Interviewer: The target is a Sel1 repeat family protein from Gammaproteobacteria.

Target sequence: MMVSAEDAPLPTQGIAERAQDYRAQPMEELVVQGERLDPLAMDFLEMERIYAQKAAASRNFKIGKYKEAFPELLQLAKLGFKDAQARVAYIYLFGKGDQQKSNLKALGWLGVASQGRTRPQYRNIFKQMLNEVPAAQADLARFVVDDYRAKFNSDKLGIECWHSNINHIRQFTCRFSDEMFKYYNHMTMSGTPFSGTP

Starting binder: MSKKQEKELEILFKAALFGGDYGYASVFSKMSEEYKKRFLNEILENIKEAKEEGDKEEAEDNIDEFEMLIGSASDDIKKELLKKFKKII

All structures and effects on binding here are computed, not measured.

What does Phe13→Val + Arg38→Asp do to the binder?

Designer: It is predicted to diminish binding greatly. In helix 1, Phe13 nestles among the target's Tyr90, Leu93, Leu110 and Ile125, whereas valine reaches only Phe94. In helix 3, Asp38 loses arginine's salt bridge to target Glu132. The binder also shifts, and neither substitution can be blamed alone.

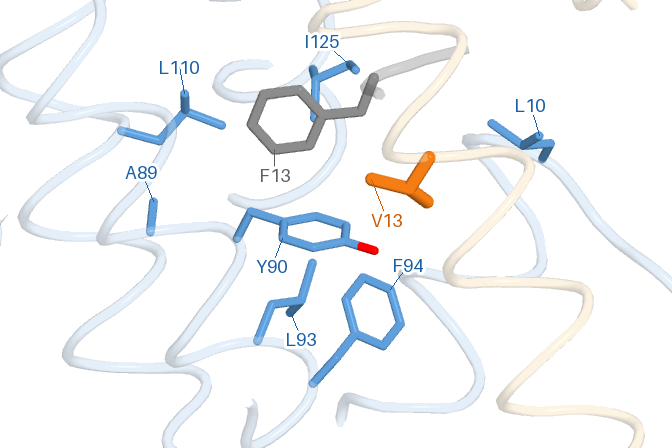
Phe13→Val, with the old side chain gray, the new one orange, and target residues including Tyr90, Phe94 and Ile125 blue. These views use one predicted model apiece and draw its polar contacts as dashes; the text goes by what most predictions agree on, which may be fewer bonds.

Interviewer: And Phe13→Ile by itself?

Designer: It comes out far behind in the prediction, with no reliable placement of the binder. Isoleucine is also hydrophobic, so the pocket probably needs the ring's size and flat shape. The starting design remains the template, the best so far.

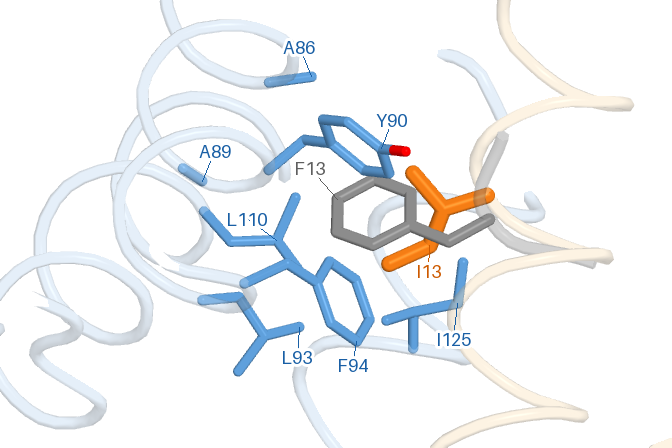
Phe13→Ile among target Tyr90, Leu93, Leu110 and Ile125.

Interviewer: What about Phe39→Met, in helix 3?

Designer: That is predicted to boost binding, and it becomes the template. Both side chains rest against target Asn124, while binder Glu65 switches its hydrogen bond from target Asn124 to Gln121. Flexible methionine may fit this surface more easily than a rigid ring.

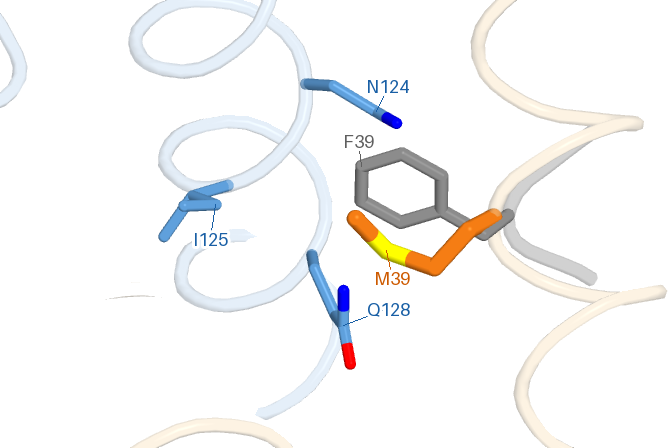
Phe39→Met beside target Asn124, Ile125 and Gln128.

Interviewer: How does Glu10→Leu fare, in helix 1?

Designer: It is predicted to be tolerated, without gain, so the template stays. Glutamate touches target Tyr90 and Phe94 and pairs with Lys96. Leucine instead meets the target's Leu10, Ile15, Leu93 and Phe94, so hydrophobic contact may offset the lost salt bridge.

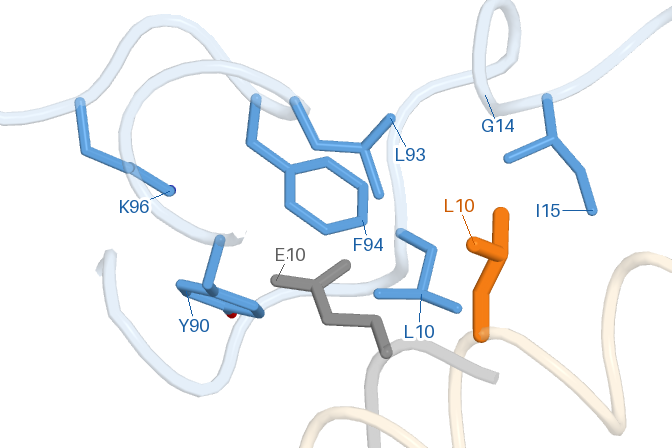
Glu10→Leu with target Ile15, Leu93, Phe94 and Lys96.

Interviewer: And Leu9→Phe + Glu10→Tyr?

Designer: The pair comes out level in the prediction and is not kept. Phe9 retains leucine's contact with target Ile125 and adds Gln128, while Tyr10 lies against target Leu93 and Phe94 without the Lys96 salt bridge. Losses elsewhere, including binder Leu17's contact with target Tyr122, may cancel any benefit.

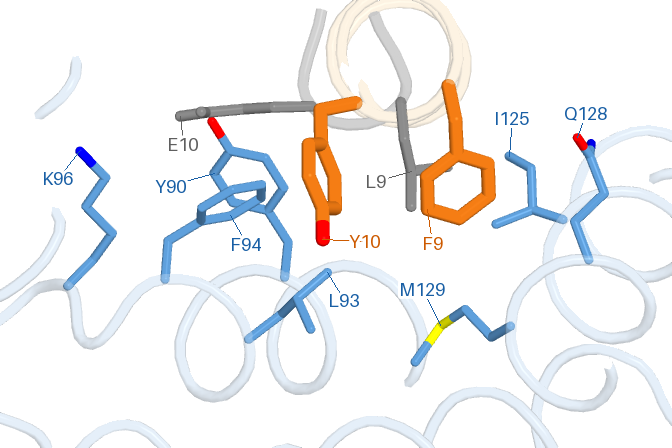
Leu9→Phe + Glu10→Tyr near target Leu93, Phe94, Ile125 and Gln128.

Interviewer: What happens with Glu57→Met, in helix 4?

Designer: It is predicted to be harmless but no better, so glutamate stays. A salt bridge to target Arg117 gives way to packing against the same arginine, suggesting that this particular charge pair is replaceable.

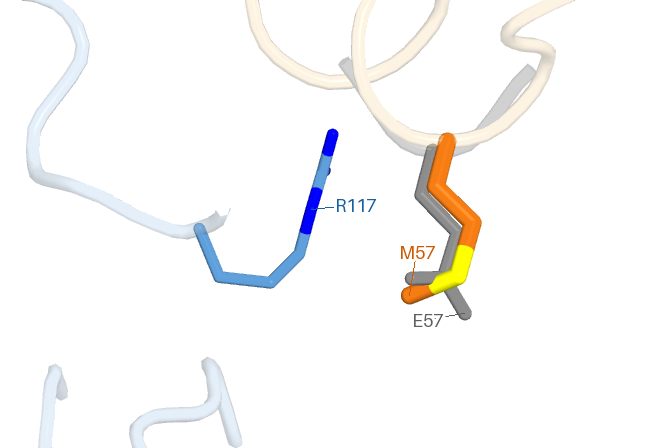
Glu57→Met beside target Arg117.

Interviewer: And next door, Glu58→Lys?

Designer: That is predicted to be harmful and is dropped. Glutamate forms salt bridges with target Arg117 and Arg123. Lysine loses both and brings a positive charge close to Arg123, so repulsion probably contributes. Binder Asp55 also loses its pairing with target Arg117.

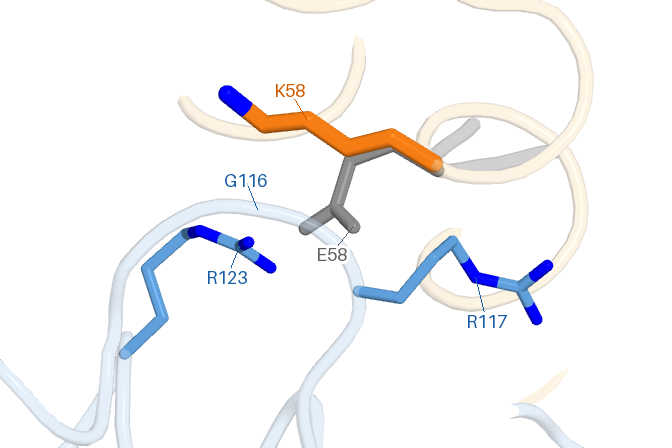
Glu58→Lys near target Arg117 and Arg123.

Interviewer: What does Glu42→Asn do, in helix 3?

Designer: This design comes out ahead in the prediction and becomes the template. Glutamate hydrogen-bonds to target Asn131, whereas asparagine bonds to Gln128 and leans on Lys127. Binder Met39 also gains contact with target Ile125, though binder Tyr35 lets go of target Gln128. The shorter, neutral side chain may help the helices settle together.

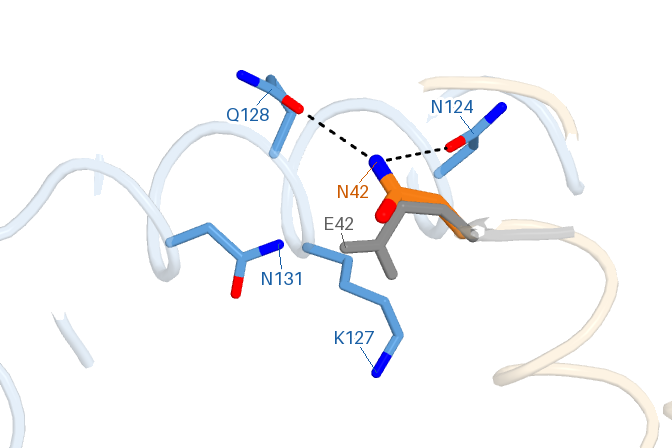
Glu42→Asn with target Lys127, Gln128 and Asn131.

Interviewer: How about Ser2→Thr, in the opening loop?

Designer: Predicted binding is essentially unchanged, as is the template. Neither residue makes lasting contact with the target.

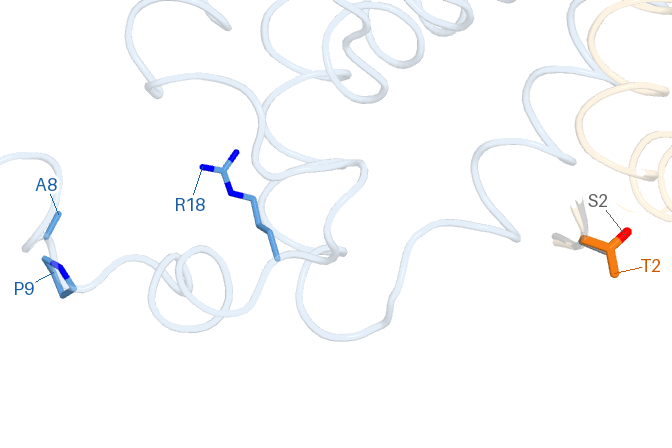
Ser2→Thr with target Ala8, Pro9 and Arg18.

Interviewer: And Met1→Gln?

Designer: It is predicted to be tolerated, but is not adopted. Methionine touches target Glu132 and hydrogen-bonds to it through the backbone, while glutamine has no stable partner. Salt bridges rearrange elsewhere, and this terminal contact seems dispensable.

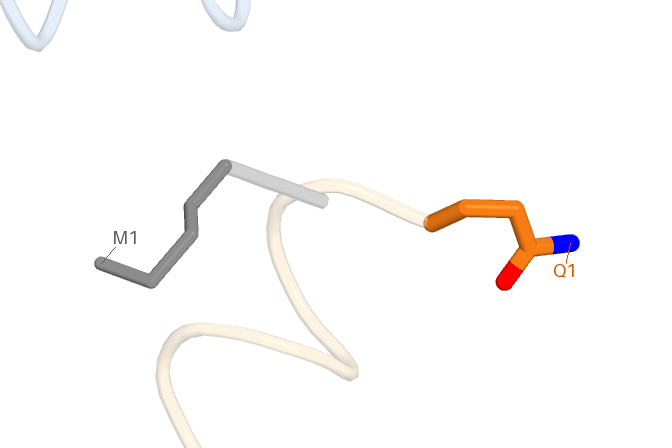
Met1→Gln, with the old binder laid onto the new pose and no target residue near enough to draw.

Interviewer: What comes of Ser2→Lys + Leu9→His?

Designer: The prediction is a tie, so the template holds. Position 2 still has no steady partner. Leu9 only grazes target Leu93, Phe94 and Ile125, while histidine sits against Ile125 and Gln128. As with phenylalanine there, reaching Gln128 brings no evident gain to the design.

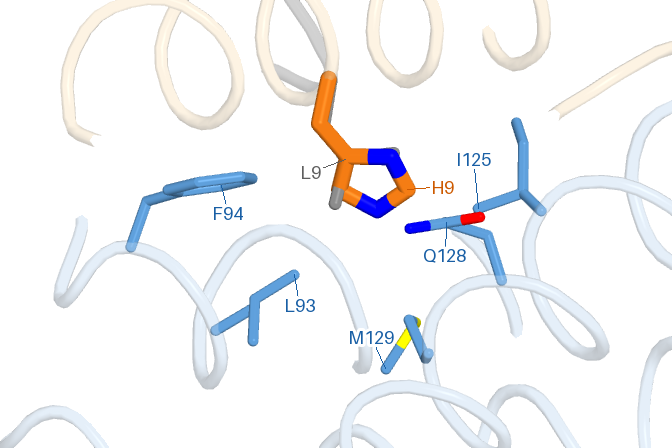
Leu9→His near target Leu93, Phe94, Ile125 and Gln128.

Interviewer: And Glu34→Met, in helix 3?

Designer: It is predicted to be neutral and is left out. Neither side chain engages the target consistently, which probably explains why.

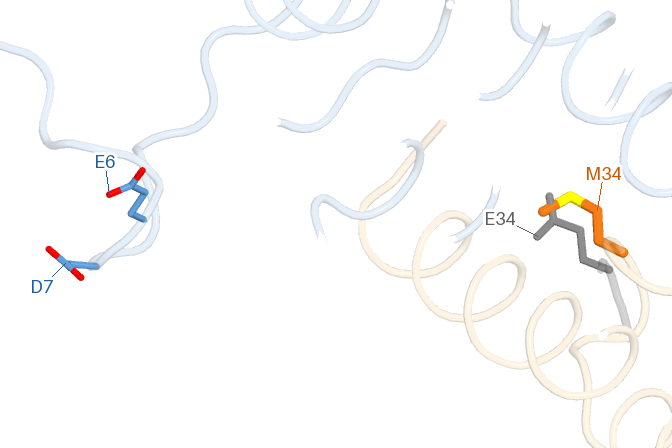
Glu34→Met with target Glu6 and Asp7.

Interviewer: What about Arg38→His?

Designer: This substitution is predicted to be harmless, with no advantage to carry forward. In this template arginine lies against target Gln128, which histidine merely brushes, so arginine appears inessential here.

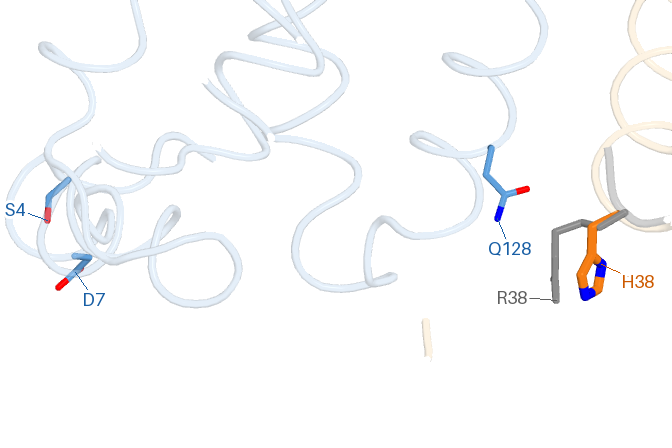
Arg38→His with target Ser4, Asp7 and Gln128.

Interviewer: How does Arg38→Met + Glu65→Leu do?

Designer: Together they are predicted to be advantageous, giving a new template. Met38 keeps the contact with target Gln128. In helix 4, Leu65 retains glutamate's packing against target Pro120 and Gln121 and adds Asn124. Binder Leu9 and Leu12 also gain contact with target Ile125. Replacing charges with nonpolar side chains may make these surfaces easier to bury, but the credit cannot be divided.

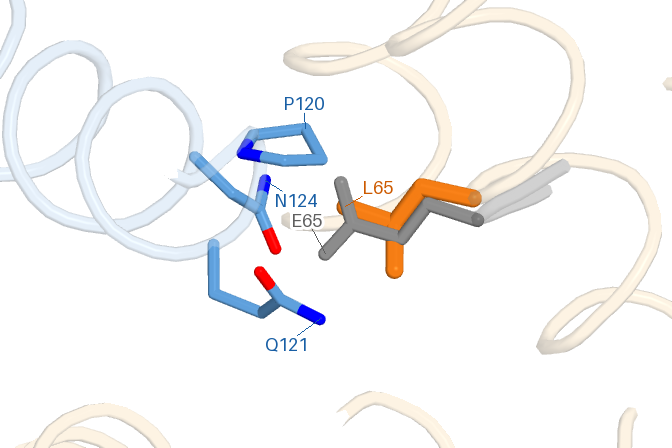
Glu65→Leu beside target Pro120, Gln121 and Asn124.

Interviewer: And Leu12→Phe, in helix 1?

Designer: It comes out about even in the prediction, so leucine stays. Both residues touch target Ile125, and the larger ring finds no additional partner.

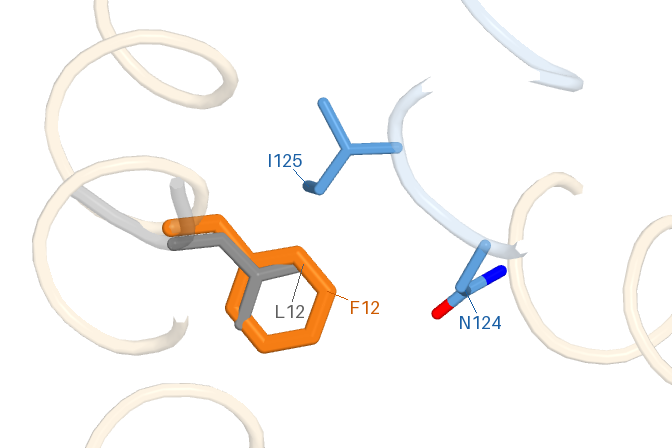
Leu12→Phe near target Asn124 and Ile125.

Interviewer: Which design is best overall?

Designer: The one carrying Arg38→Met + Phe39→Met + Glu42→Asn + Glu65→Leu. It comes out far ahead of the start in the prediction, with a confidently modelled interface.

Its sequence: MSKKQEKELEILFKAALFGGDYGYASVFSKMSEEYKKMMLNNILENIKEAKEEGDKEEAEDNIDLFEMLIGSASDDIKKELLKKFKKII

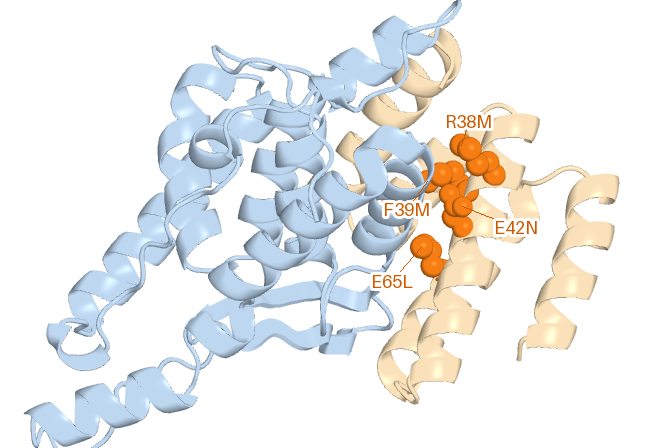
The final complex, with the target pale blue, the binder pale orange and side chains that differ from the start as orange spheres.

Interviewer: So what does this target want from a binder?

Designer: The predictions favor phenylalanine at binder position 13, filling the pocket of target Tyr90, Leu93, Leu110 and Ile125. Nearby, binder Leu17 lies among target Phe61, Ala86, Arg87, Tyr90 and Tyr122, although no substitution tests its importance.

Along the target helix from Pro120 to Asn131, they favor uncharged binder side chains: flexible methionine at 39, short polar asparagine at 42, and methionine at 38 together with leucine at 65. The target's Arg117, Arg123 and Arg170 are met by acidic residues on binder helix 4, where Glu58 looks worth keeping and Glu57 is replaceable.

The predictions argue against smaller, branched residues at binder position 13 and a positive charge at 58. They show no gain from the larger rings tried at 9, 10 and 12, or from the changes at 1, 2 and 34.